The binder covered a largely hydrophobic surface of a STAS domain-containing protein from Streptomyces, where several strands lay beside a leucine-rich helix and aspartates added negative charge.

Target sequence: MGRGRGPADGAVRDARTCPEPLRPEASARGAGWGERGVEQVPEHETAAPVVRLGGGVVAVPLAGTLDGARGRAVADALPQAVVEQGARCAILDVTGVSSADPPAVRQLLRTVAAVRLTGTECVVCGIRPAVAQAVVRLGLDLGTVVTRTSLDDALAYALRRLSSGAGER

Starting design, a 74-residue minibinder: EASEEDLEEFLFGILFYLQIKLNQSSPDDAASEKARARIEEIAKEAKEAYENSGGNPDAFLSALKKGLRELEAQ

Structure prediction before any mutation:
Amino acid sequence: MGRGRGPADGAVRDARTCPEPLRPEASARGAGWGERGVEQVPEHETAAPVVRLGGGVVAVPLAGTLDGARGRAVADALPQAVVEQGARCAILDVTGVSSADPPAVRQLLRTVAAVRLTGTECVVCGIRPAVAQAVVRLGLDLGTVVTRTSLDDALAYALRRLSSGAGER
Amino acid sequence: EASEEDLEEFLFGILFYLQIKLNQSSPDDAASEKARARIEEIAKEAKEAYENSGGNPDAFLSALKKGLRELEAQ
């Protein structure tokens, strides 16, 4: 079932007459095109979707096997999304990763470092044995990587950065 | 300063993100509808906690965390 999403073409008047840009709509705005909230989600099955959470936060939900193709997809998509959205915080959510190739994990961590060099905080959450074993096998150091045990802890971290950022600017 | 709009956008974006994660699981028809309904209930509780606290985003996240932990305990 398709759904409209039109709020986007406006946003010029008062913001209150537009639906919340974040609902849906992913979808909900501008439903002028007819299909909604997917315009920011890659249509490829092997893509690593970068989801906009609003407030300058983006997140990447990874699941299943983290292989070279998925690692490259994240390396391509995440820095671009960070720049395009002016993101202040990025969350790499690996909670769903049940199998991980060590080279793909290395690529992921290099992507984290690249994002941090642009001044964007980058948090990895949900590191489970598959990813942890790859880190150990490669001898990689997570000491400079911000990690959280769970997604809700990572979201709390991002929220605190948004609140503190209000004063940091 | 991060505006109240920025914070509310983030909080609602979390709910959308959870829907995307739910869709990455390949559940059968009935289980996915039940999980979606539970996520919608959790979202209502988190929004209510946010509003009842006078706009405290920590109240939103606490309610969300509680609901998600209970859902995963299934």

Binding was never measured, and every structure and outcome described here was computed.

At the start, the binder's helix 1 set F10 between the target's strands and helix, and Y17 against the strands, with Y17 and K21 both reaching target D93. Its helix 3 met the target helix through P57, L61, K65 and R69. Each step made one or more replacements in the running best, the most favorable design up to that point.

The first step was F10I, which according to the prediction made the binder far worse at holding the target. F10 had nestled among target L53, V57, L155, A158, L159 and L162, with a backbone hydrogen bond to L53. With isoleucine, no reliable bound arrangement emerged. A shorter, branched side chain probably could not fill the space occupied by the ring.

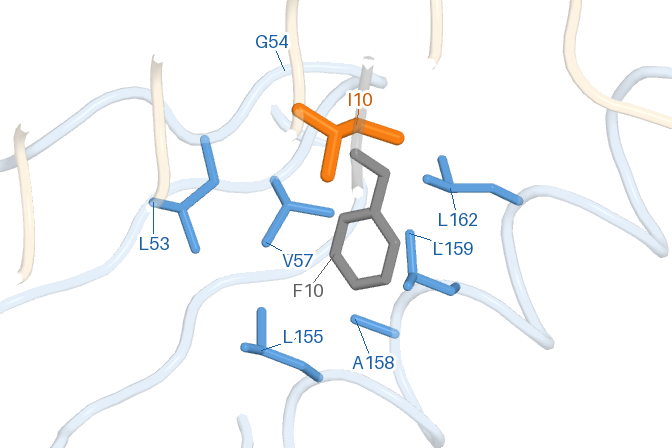
F10I, with the old side chain in gray, the new one in orange, and target residues including L53, V57 and L159 in blue. These views use one predicted model apiece and draw its polar contacts as dashes; the discussion ignores those that don't recur across predictions.

In the E1S variant, predicted recognition of the target was improved over the running best. Neither glutamate nor serine at the binder's N-terminus made lasting contact with the target, so although the binder shifted, the contacts did not explain the gain. E1S was carried forward.

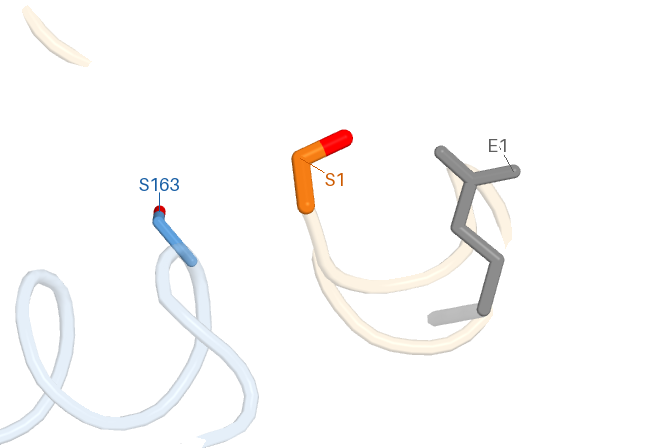
E1S near target S163, with the old binder overlaid on the new pose.

With K21A/K65Q, modelled engagement of the target waned. In binder helix 1, A21 still touched target P61 but lacked the lysine's salt bridge to D93. In helix 3, Q65 rested against target D152 as K65 had. The lost charge pair was a plausible cause, but the binder also moved, and the effects of the two replacements could not be separated.

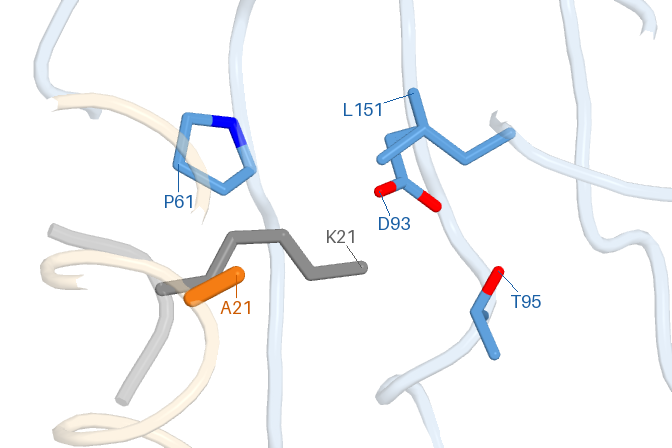
K21A with target P61, D93, T95 and L151.

For the F10W variant, binding was expected to be far weaker than the running best's. Tryptophan reached target G54 but gave up L155 and the backbone hydrogen bond to L53. As the binder shifted, its L7 left target L162 and its P57 left target L159. New contacts from binder Q24 to target A63 and binder R69 to target D152 did not compensate. The larger ring apparently fitted this hollow poorly.

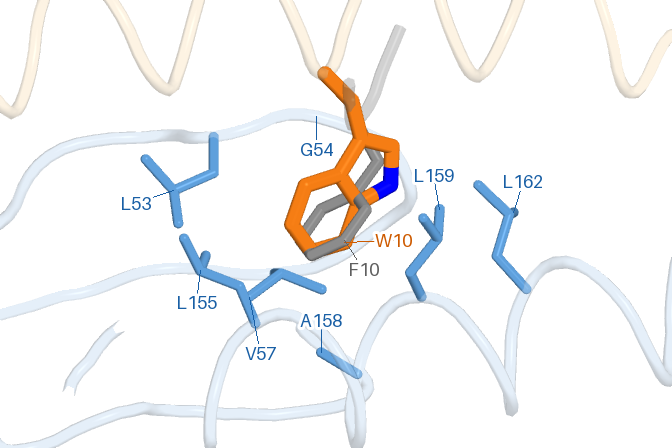
F10W among target L53, G54, L155 and L162, with the old binder overlaid on the new pose.

One would have expected the K21P variant to bind the target far more weakly than the running best. K21 had lain against target P61 and paired with D93, whereas the proline variant could not be placed with any certainty. Proline lacks both the positive charge and the backbone amide hydrogen used in helical bonding, so it may also have distorted helix 1.

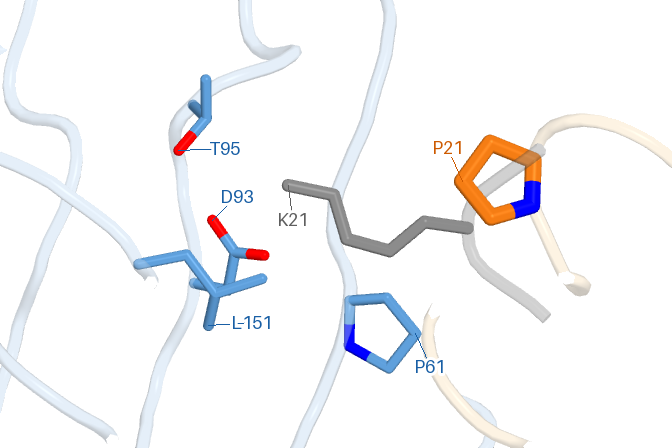
K21P with target P61, D93, T95 and L151.

The next step, Q24M/E72R, was predicted to make the binder better at holding the target. In helix 1, M24 kept glutamine's contact with target P61 but lost the hydrogen bond to its backbone. In helix 3, where E72 had no regular partner, R72 formed a salt bridge with target D152, and the binder settled differently. Methionine suits a nonpolar proline ring and arginine complements an aspartate, so either could have helped. Both were carried forward alongside E1S.

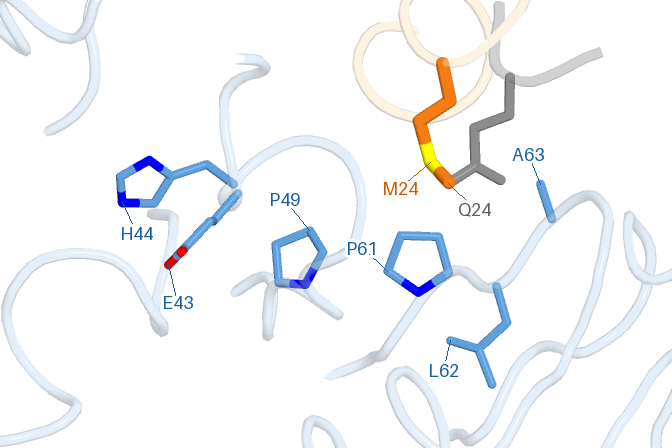
Q24M with target residues including P61, L62 and A63.

In the F10L variant, computed recognition of the target was poorer than in the running best. Leucine retained target L53, V57 and L159 but no longer reached A158 or L162, and binder K21 slipped away from target P61. Together with isoleucine and tryptophan, it suggested that this site selected for phenylalanine's size and shape as well as its hydrophobicity.

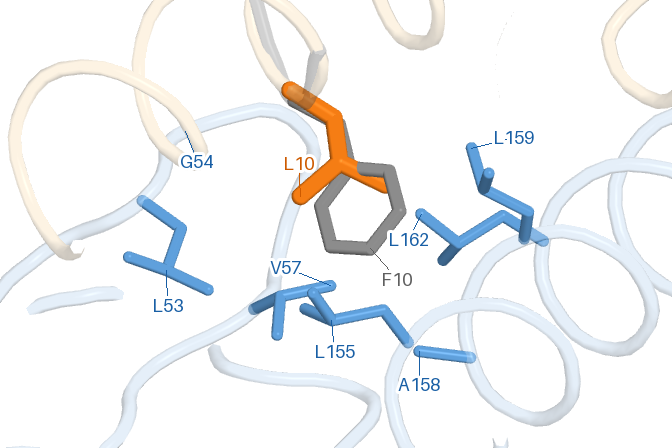
F10L among target residues including L53, V57, A158 and L162.

Engagement of the target by the L68N variant waned in the prediction. L68, in binder helix 3, had only grazed target D152, while asparagine formed a hydrogen bond to it. The binder moved, bringing its F16 against target L22. An exposed hydrogen bond must compete with water, and any benefit may have been outweighed by asparagine's weaker tendency to form a helix.

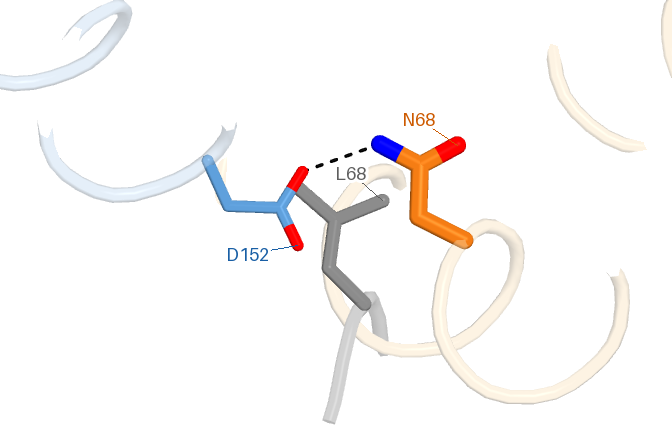
L68N beside target D152.

For L18M, the expectation was weaker binding than the running best's. In helix 1, methionine turned leucine's glancing contact with target L151 into a fuller one, while binder K21 lost its contact with target P61. That loss, or the cost of ordering a more flexible side chain, may have exceeded the value of the added packing.

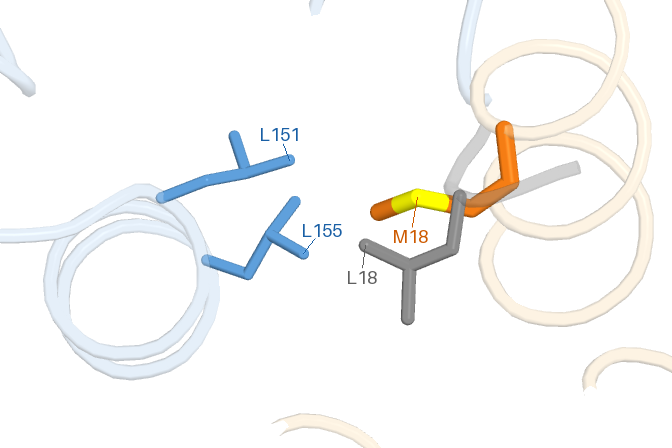
L18M beside target L151 and L155.

Compared with the running best, the I14L/I20E variant was expected to bind far more weakly. In helix 1, I14 had covered target L155 and I20 had covered target V51, but after the replacements no dependable binding geometry was found. Putting a charge against a nonpolar valine was a likely penalty, although the altered branching at position 14 could also have mattered.

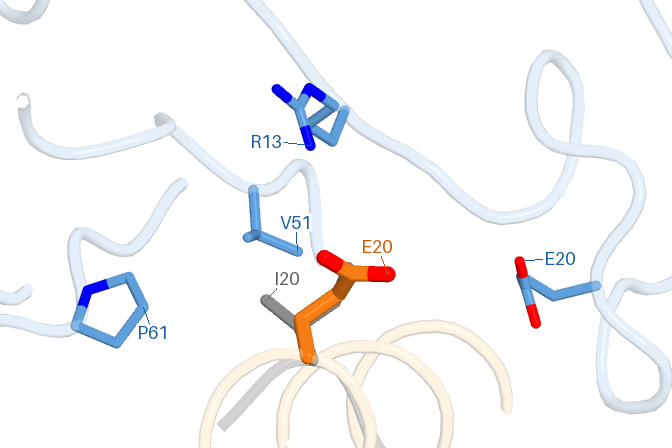
Binder replacement I20E with the target's R13, E20, V51 and P61.

According to the prediction, R72N left the binder about as good at holding the target, and it was not adopted. Asparagine lost the salt bridge to target D152 and found no stable partner. The bridge therefore seemed dispensable, which pointed to M24, or to removal of the negative E72, as the source of the earlier paired gain.

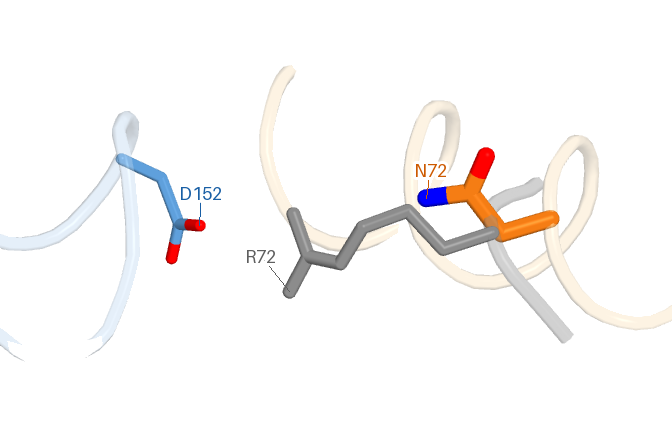
R72N beside target D152.

In the Q19Y variant, modelled recognition was far poorer than in the running best. Q19, in helix 1, had made no persistent target contact, and tyrosine merely brushed target P19. The binder shifted and its R72 parted from target D152. Since R72N had shed that bridge at little cost, the contacts did not account for so large a decline.

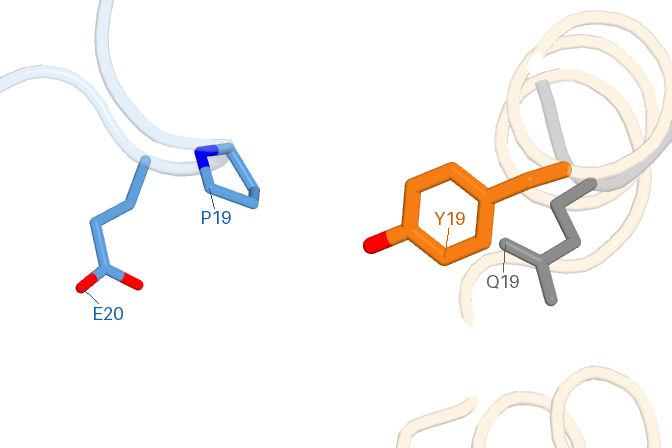
Q19Y near target P19 and E20.

With K65L, predicted engagement of the target weakened. Leucine in helix 3 stayed against target D152 but could not keep the salt bridge that lysine made to D153. The binder moved, and its P57 lost target L159. A bulky nonpolar group may have sat awkwardly against this acidic edge.

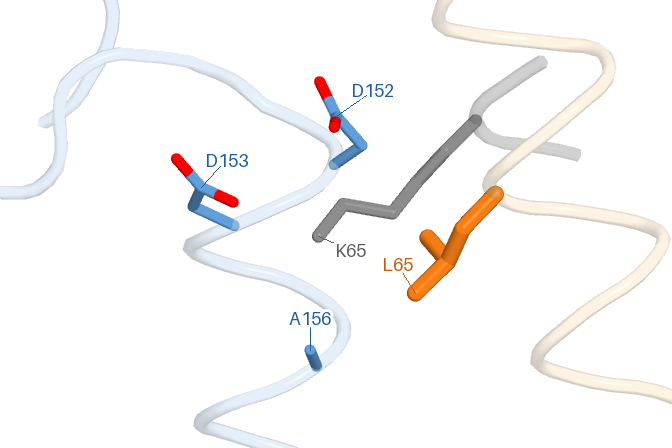
K65L with target D152, D153 and A156.

For the Y17M/R36K variant, expected binding was far weaker than the running best's. M17 preserved tyrosine's contacts with target V51, L53, A59, P61 and L151, but neither touched D93 nor hydrogen-bonded to it. The binder shifted, bringing its K21 against target L151. Binder position 36, in helix 2, had no consistent target contact with either side chain. Loss of the tyrosine ring and hydroxyl was thus the likelier cause, though it was not tested alone.

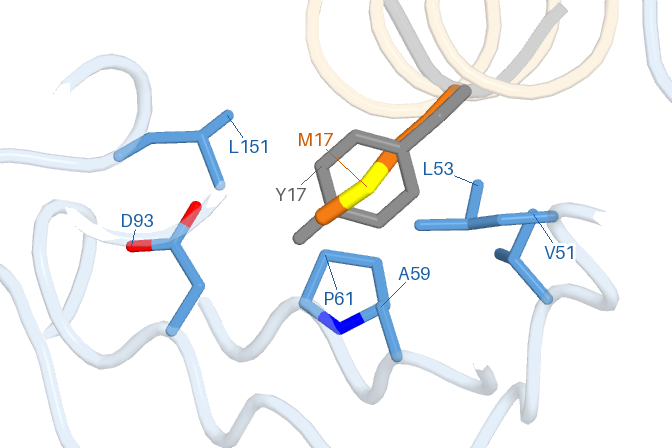
Y17M among target V51, P61, D93 and L151, with the old binder overlaid on the new pose.

One would have expected the K65A variant to bind the target far more tightly than the running best. Alanine kept the contact with target D152 and gave up the salt bridge to D153. Binder L61 gained a contact with target L155, while binder K21 lost target P61. Leucine had removed the same charge with the opposite result, so small size was the probable advantage, perhaps letting helix 3 sit more snugly against the target helix. K65A was carried forward.

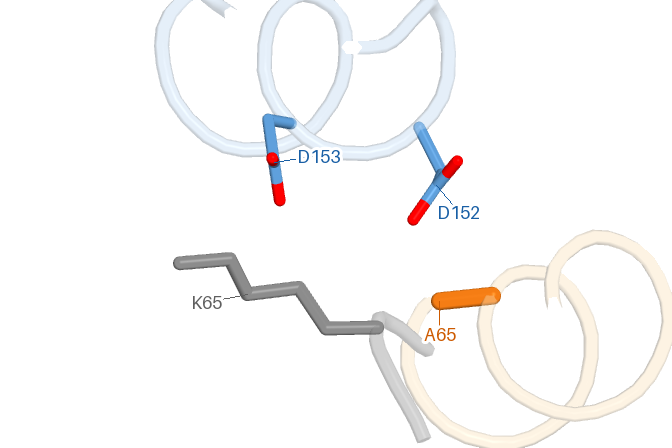
K65A beside target D152 and D153.

Q19R, by the prediction, made the binder worse at holding the target. Neither side chain at this helix 1 position held on to the target, yet the binder changed position. Its F12 met target A28 and R36, and its F16 met target L22, while its A2 left target L162. As with tyrosine at this position, the effect appeared to be indirect, and its cause remained unclear.

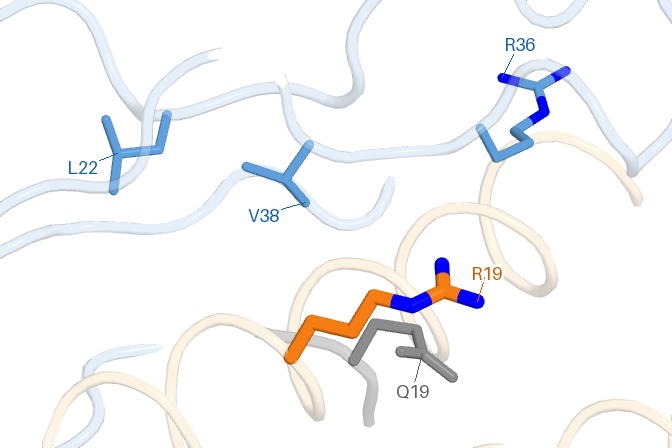
Q19R near target L22, R36 and V38.

The best design overall carried E1S/Q24M/K65A/E72R and was predicted to bind far better than the starting design, through a well-defined interface.

Final sequence: SASEEDLEEFLFGILFYLQIKLNMSSPDDAASEKARARIEEIAKEAKEAYENSGGNPDAFLSALAKGLRELRAQ

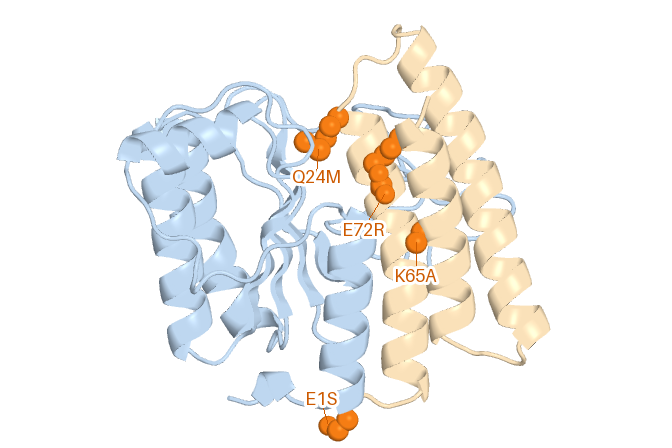
The final complex, with the target in pale blue, the binder in pale orange, and the side chains changed by E1S/Q24M/K65A/E72R as orange spheres.

Taken together, the predictions favored a binder that anchored helix 1 with two aromatic residues: phenylalanine at position 10, in the hollow between the target's strands and helix, and probably tyrosine at 17, covering the strands and hydrogen-bonding to target D93. Around them, the favored design kept I14 and I20 on nonpolar patches and K21 paired with target D93, and placed methionine at 24 against target P61, although much of that evidence came from paired replacements. On helix 3, the predictions favored a small alanine at 65, with P57 and L61 lying against the target's leucines, while arginine and asparagine served about equally at 72. They disfavored isoleucine, leucine or tryptophan at 10, proline at 21, leucine at 65, tyrosine or arginine at 19, and probably a negative charge at 20. They also preferred leucine at 18 and 68 to replacements that made more contact with the target, so an added contact was not in itself a sign of a better design.